The target is a lasso peptide biosynthesis PqqD family chaperone from Amycolatopsis.

Target sequence: MSFVFRKHVSLAETEFGAVLLDQRSGRYWEMNPTAALIVRALEAGETPERTAEIVAGKFAVDRDRSLADVSNIIGKIAAAGLLS

Starting minibinder sequence: MSKKARDYLIFWAAMRYLKKMGKPLGYLDEEYLKKILKEKFGFSEEELKELEKKFDEIIKNSKTFEEYFKKVNKLLDKIKK

In silico complex, binder last:
Amino acid sequence: MSFVFRKHVSLAETEFGAVLLDQRSGRYWEMNPTAALIVRALEAGETPERTAEIVAGKFAVDRDRSLADVSNIIGKIAAAGLLS
Amino acid sequence: MSKKARDYLIFWAAMRYLKKMGKPLGYLDEEYLKKILKEKFGFSEEELKELEKKFDEIIKNSKTFEEYFKKVNKLLDKIKK
């Protein structure tokens, strides 16, 4: 899977996670620390399964729940039209 | 200029625009963004003050978010960091 943001999508890390901005529409999305970690891992080329393992280990969360979170975040970002 | 540096500049520009529109981003701190730009990307205080002034001028001369960011991106294209 290739997780690549479109050219006019900007990502900044914050004290509380991260924020995505679509420069064309002005829509933005706030991400908590878990979501920010997921997006960063996917952008670095990790698979959804590997990302879920990283999340589960970092936050002491069930692995099946972490995979569901990863899948949900991918789906939301894709549905928002942010991936190339 | 690196994509990460550009992204932080874009968010700073967005924060200033939304603040003027009465819709500040409650989770972003302008001082945090400036600190990152100085400490990680080598911007001087003087460079940031000049950019801040230019962002505010573009806000006054833009009618939409899209128009604002088109002009902001042209400004950022000229920066040779």

All structures and binding outcomes described here were predicted by computation, and none was measured.

## Design 1: Y32E

When Y32E was applied to the starting binder, the first baseline, predicted binding stayed about flat. Y32, in the binder's second helix, had rested against target residues T14 and E15. The glutamate gave up that packing and put a negative charge near the like charge of E15, while binder Y27 picked up a contact with target Y28. Either these effects offset each other or the tyrosine contributed little. The mutation was not kept.

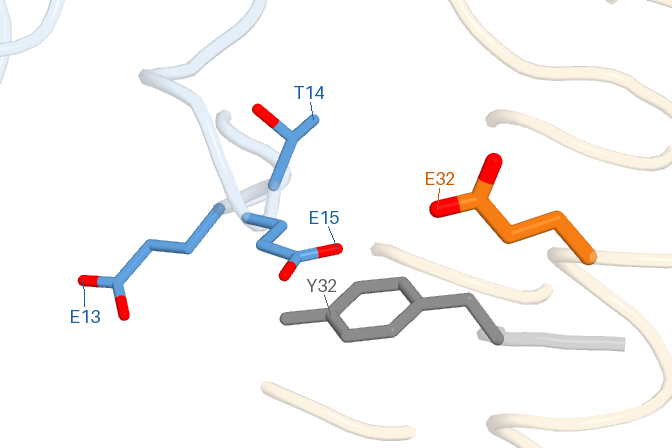
Y32E beside target E13, T14 and E15, with the old side chain in gray, the new one in orange and target residues in blue. In every panel, a dashed line is a polar contact in that particular model; some don't hold up in repeat predictions, and the text doesn't count them.

## Design 2: D7W

Against the target, the D7W variant was predicted to perform far worse than the baseline. D7, in the first helix, had touched and hydrogen bonded to target S10, a strand residue. With tryptophan there, the binder could not be placed reliably. A carboxylate is a compact partner for a serine hydroxyl, and the bulky indole probably could neither replace that bond nor fit the space.

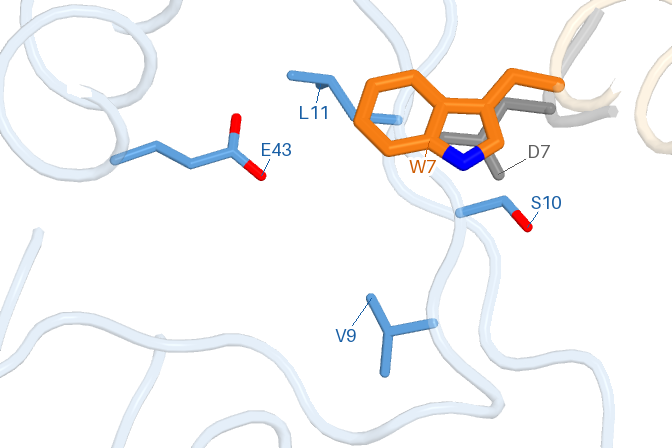
D7W with target V9, S10, L11 and E43.

## Design 3: Y27G and F69M

Carrying Y27G and F69M, the binder was predicted to be much stronger than the baseline. In the loop after the first helix, Y27 had leaned on target E30, whereas G27 reached E30 through a backbone hydrogen bond. In the fourth helix, M69 preserved the contact that F69 had made with target Q23, and binder E66 gained one with target R24.

Glycine's conformational freedom may have let the loop approach the target strand, and flexible methionine may have fitted Q23 more easily than a rigid ring. The mutations came together, so neither could take the credit alone. This design became the baseline.

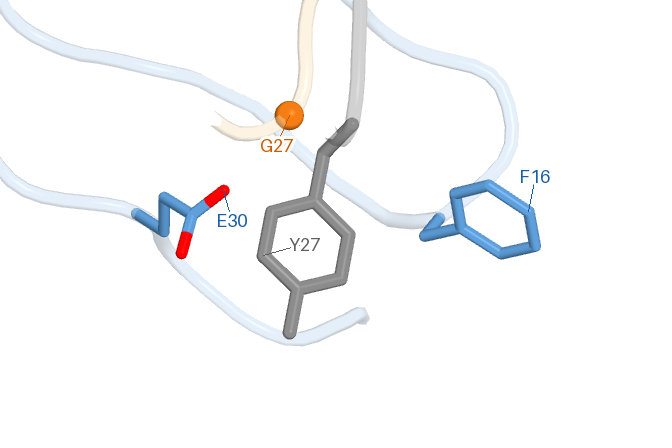
Y27G with target F16 and E30.

## Design 4: A14V

With A14V applied, predicted binding went down. A14, in the first helix, had only grazed target L21, and valine made fuller contact with it. Binder D7 also gained a hydrogen bond to the backbone of target L11, but binder E66 lost touch with target R24. Valine branches close to the backbone and suits helices less well than alanine, so the extra hydrophobic contact may have cost some fit elsewhere. A14 stayed.

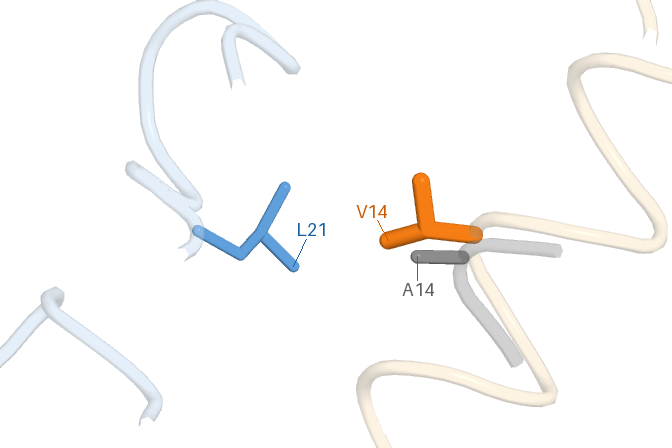
A14V next to target L21.

## Design 5: K3V and F65S

The variant with K3V and F65S performed far worse than the baseline in the prediction. K3, near the start of the first helix, had merely brushed target V9, while F65 in the fourth helix had lain against target L21, Q23 and G26. The double mutant had no dependable binding mode. Replacing a broad nonpolar ring with a small serine seemed the likelier cause, although the two mutations were not separated.

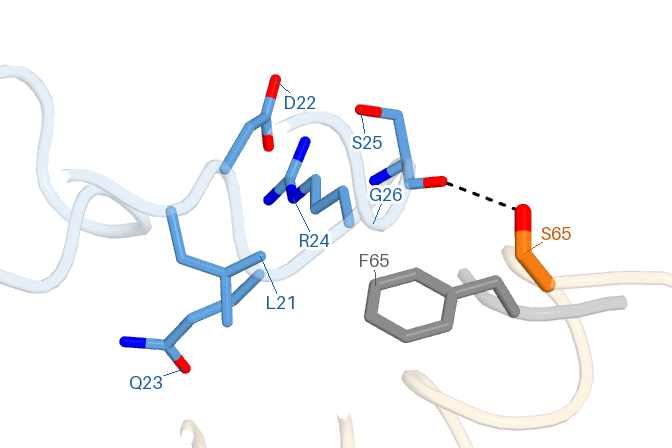
F65S with target residues L21 through G26.

## Design 6: D7Q and F65K

Carrying D7Q and F65K, the binder was expected to be much weaker than the baseline. Its position on the target became uncertain, leaving no new contacts to interpret. Glutamine can form hydrogen bonds, but it is longer than aspartate and uncharged, and may have met target S10 poorly. Lysine put a charge where the F65 ring had covered target L21, Q23 and G26. Either change, or both, could have been responsible.

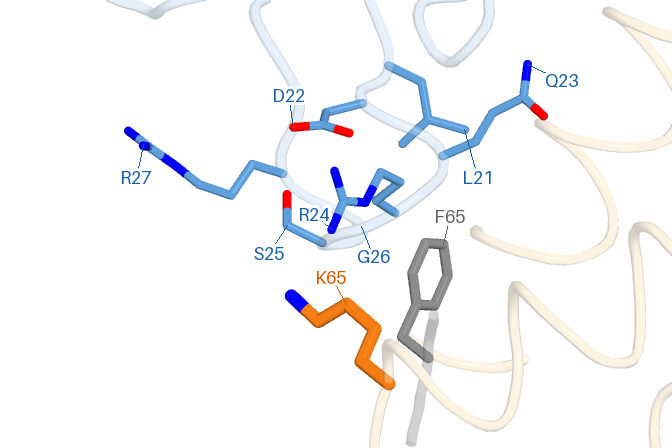
F65K with target residues L21 through R27.

## Design 7: G26N and N73Q

When G26N and N73Q were introduced, predicted binding fell sharply. Binder loop residue 26 only skimmed target Y28 and E30, whether it was glycine or asparagine. In the fourth helix, Q73 still made the hydrogen bond to target Q23 that N73 had made. The contacts did not explain the loss, and both mutations were dropped.

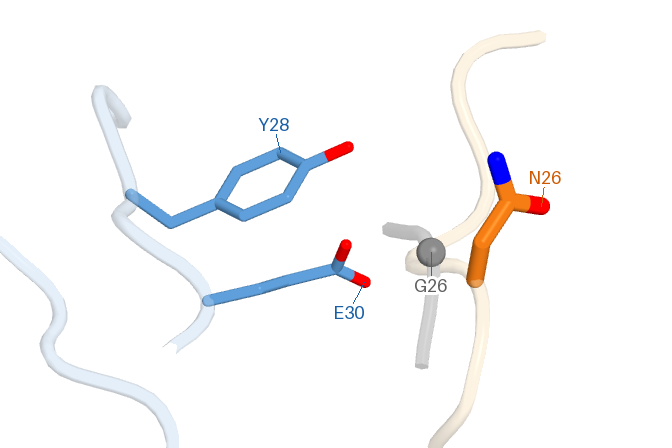
G26N near target Y28 and E30.

## Design 8: F65Y

Against the target, the F65Y variant was predicted to do worse than the baseline. Phenylalanine had touched target L21, Q23 and G26. Tyrosine instead lay along the target stretch from Q23 to G26 and hydrogen bonded to the backbone of Q23. Its contact with L21 was gone, as was the one between binder E66 and target R24.

The hydroxyl may have drawn the ring toward the polar loop and away from the leucine. Together with the serine and lysine designs, this suggested that the site preferred a wholly nonpolar side chain.

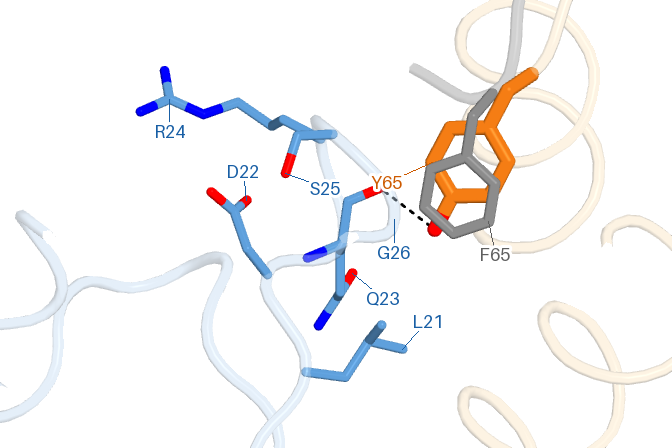
F65Y with target residues L21 through G26.

## Design 9: G26A

Carrying G26A, the binder was predicted to be much the same as the baseline. Binder G26 had made glancing contact with target Y28 and E30, and alanine added only a similarly faint touch on target V19. The loop apparently tolerated a methyl group here without profiting from it. The baseline was unchanged.

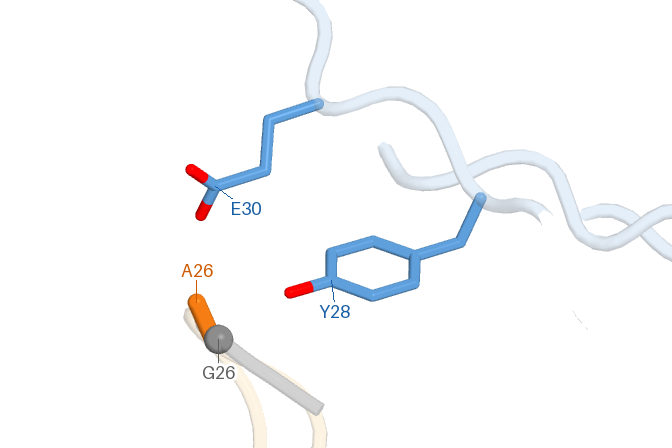
G26A near target Y28 and E30.

## Design 10: L25I and N73T

With L25I and N73T applied, computed binding went down steeply. In the binder loop, isoleucine sat against target Y28 as leucine had, and the backbone of binder P24 gained a hydrogen bond to that residue. In the fourth helix, the shorter threonine lost the hydrogen bond from N73 to target Q23 and hardly reached it.

That lost bond was a plausible cause, but isoleucine's different shape could also have mattered. Design 7 had fared badly even with the bond intact. Neither mutation was kept.

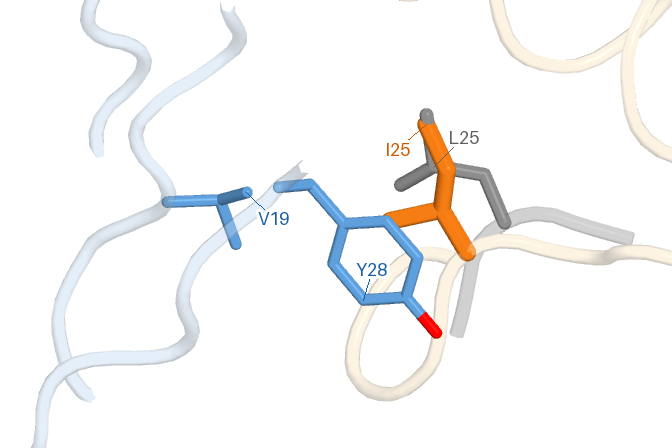
L25I with target V19 and Y28.

## Design 11: D7Y

The D7Y variant was modelled as performing far worse than the baseline. As with tryptophan, no trustworthy complex emerged once the aspartate that bonded to target S10 was gone. Tyrosine has a hydroxyl, but holds it at the far end of a large ring. The tryptophan, glutamine and tyrosine results were all consistent with a need for a short, negatively charged side chain here.

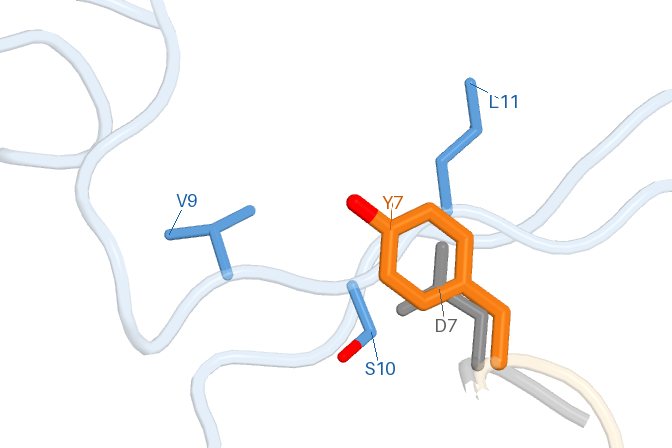
D7Y with target V9, S10 and L11.

## Design 12: L25M

Carrying L25M, the binder was predicted to be stronger than the baseline. Both leucine and methionine rested against target Y28, so any benefit probably lay in the quality of the fit. Methionine is unbranched and flexible, and its sulfur interacts favorably with aromatic rings. In this design the backbone of neighboring binder G26 also hydrogen bonded to Y28. L25M joined Y27G and F69M in the new baseline.

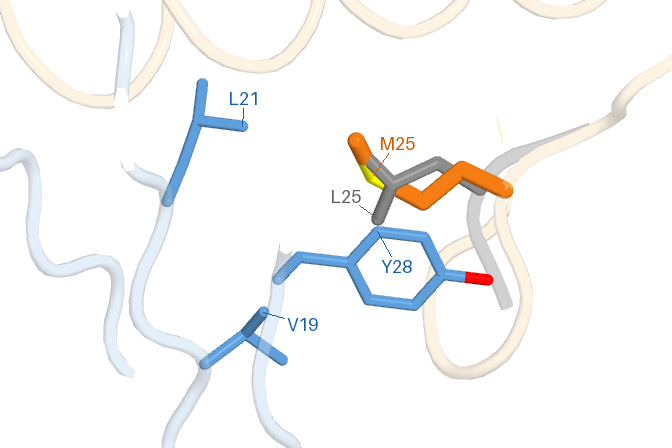
L25M with target V19, L21 and Y28.

## Design 13: M25G and G26S

When M25G and G26S were applied, predicted binding went down. Without the methionine side chain, binder residue 25 scarcely met target Y28. S26 lacked the backbone hydrogen bond that glycine had made to Y28 and only grazed target E30. The loop had thus lost both of its holds on the tyrosine, which probably explained the decline, though the share of each mutation was unknown. The baseline stood.

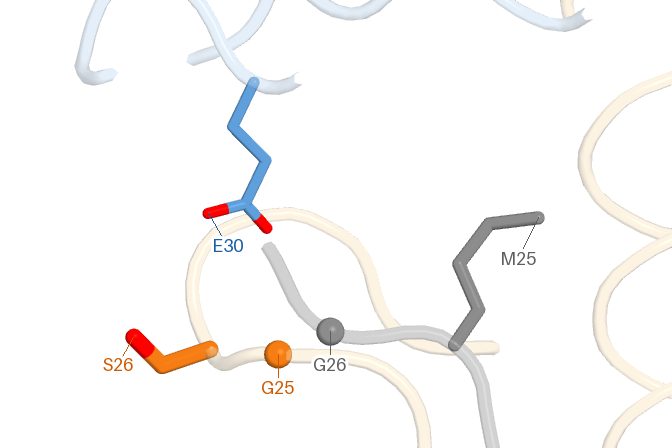
G26S and M25G near target E30, with the old binder laid onto the new pose.

## Design 14: G26K

Against the target, the G26K variant was predicted to outperform the baseline. Lysine kept the backbone hydrogen bond to target Y28 and added no clear contact, so the source of the gain was uncertain. Its positive charge may have been attracted to nearby target E30, which would fit the lack of improvement in designs with neutral alanine, asparagine or serine here. No salt bridge was seen, however. G26K was carried forward.

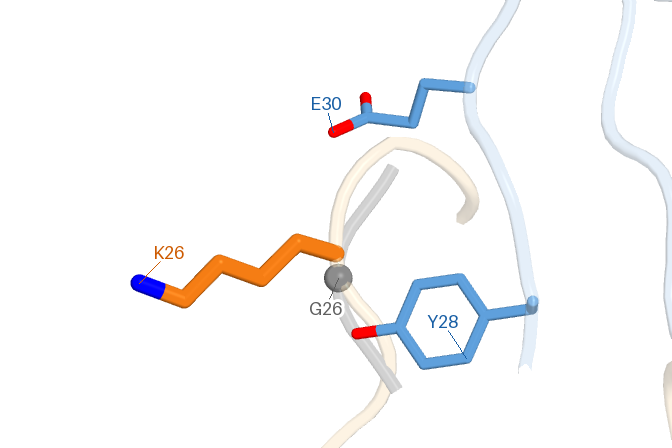
G26K near target Y28 and E30.

## Design 15: I10L

Carrying I10L, the binder was expected to be weaker than the baseline. Residue 10, in the first helix, touched target Q23 in both forms, but binder D7 lost a contact with target L11. Leucine is the same size as isoleucine and branches farther from the backbone, which may have nudged the helix against the target strand. I10 was retained.

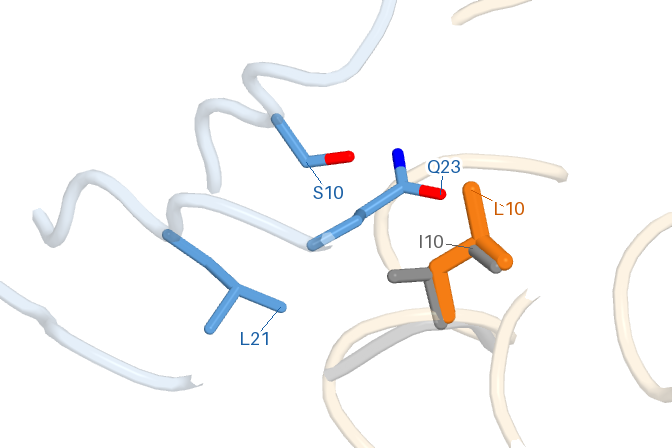
I10L with target S10, L21 and Q23.

## Design 16: M69K

With M69K applied, predicted binding dropped a long way. M69 had lain against target Q23, and the lysine variant could not be docked with any certainty. The two side chains have similar reach, but both phenylalanine and methionine had supported a complex here, which pointed to charge as the problem. Lysine may have been costly to shield from water, or repelled by nearby target R24. M69 stayed.

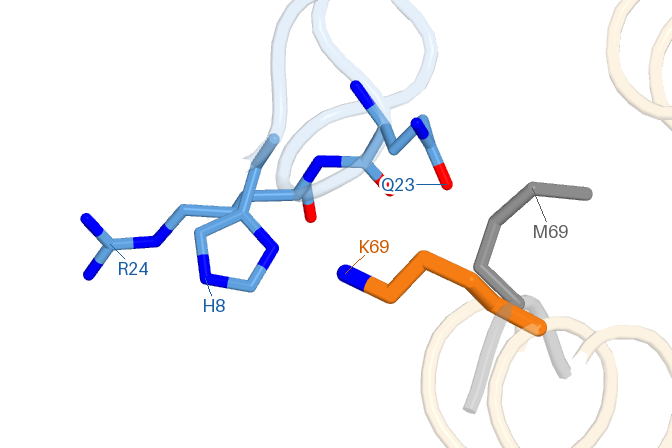
M69K with target H8, Q23 and R24.

## Design 17: W12L and F41Y

The variant with W12L and F41Y was predicted to perform better than the baseline. Neither position, in the first and second helices respectively, touched the target consistently before or after. Elsewhere, binder F65 regained contact with target L21, while binder D7 stopped packing against target L11 and binder Y32 lost a hydrogen bond to the backbone of target E13.

The mutations may have acted indirectly by adjusting how the binder's helices sat together, but the contacts gave no clear explanation. Both were kept.

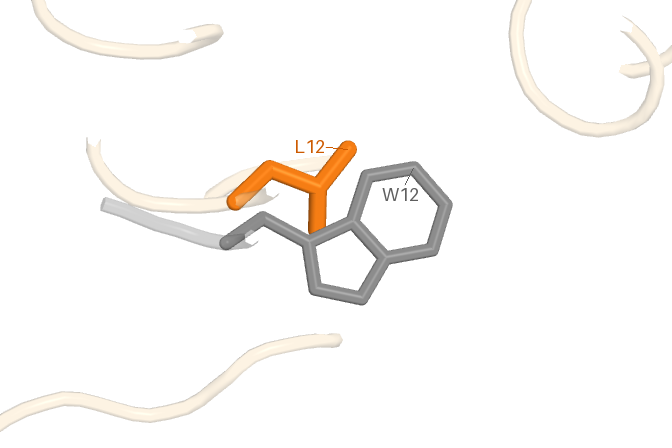
W12L, with no target residue close enough to be drawn.

## The final design

Design 17 was the best overall, combining W12L, L25M, G26K, Y27G, F41Y and F69M. It was predicted to bind far better than the starting binder, with a confidently modelled interface.

Final sequence: MSKKARDYLIFLAAMRYLKKMGKPMKGLDEEYLKKILKEKYGFSEEELKELEKKFDEIIKNSKTFEEYMKKVNKLLDKIKK

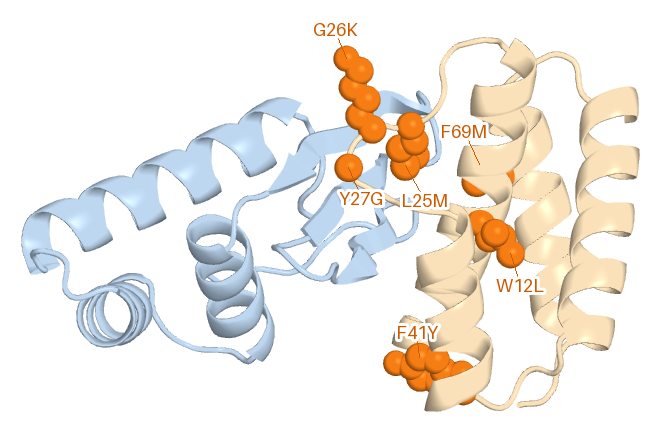
The whole final complex, with the target in pale blue, the binder in pale orange and side chains that differ from the start as orange spheres.

## What the target wanted

The predictions favored a first helix with a short acidic residue at position 7, hydrogen bonded to target S10 and the backbone of L11, and isoleucine at position 10 against target Q23. Binder F11 covered target S10 to A12 and V19 to L21, Y8 met target A12 and the backbone of E13, and L18 touched target Y28. Those three residues were never varied, so only their contacts spoke for them.

In the binder loop, the predictions favored methionine at 25 against target Y28, then lysine and glycine, whose backbones bonded to target Y28 and E30. Binder Y32 touched target T14 but appeared less critical.

In the fourth helix, they favored a nonpolar ring at 65 over target L21, Q23 and G26, and an uncharged, hydrophobic residue at 69 against Q23. Binder E66 lay against target R24, and N73 bonded to Q23, although N73 was only ever changed alongside another residue.

The changes to avoid were bulky aromatics at binder position 7, polar or charged groups at 65, lysine at 69, valine at 14, leucine at 10, and stripping the loop of its hold on target Y28. An added contact did not by itself improve predicted binding, as A14V and F65Y showed, and positions away from the interface could still matter.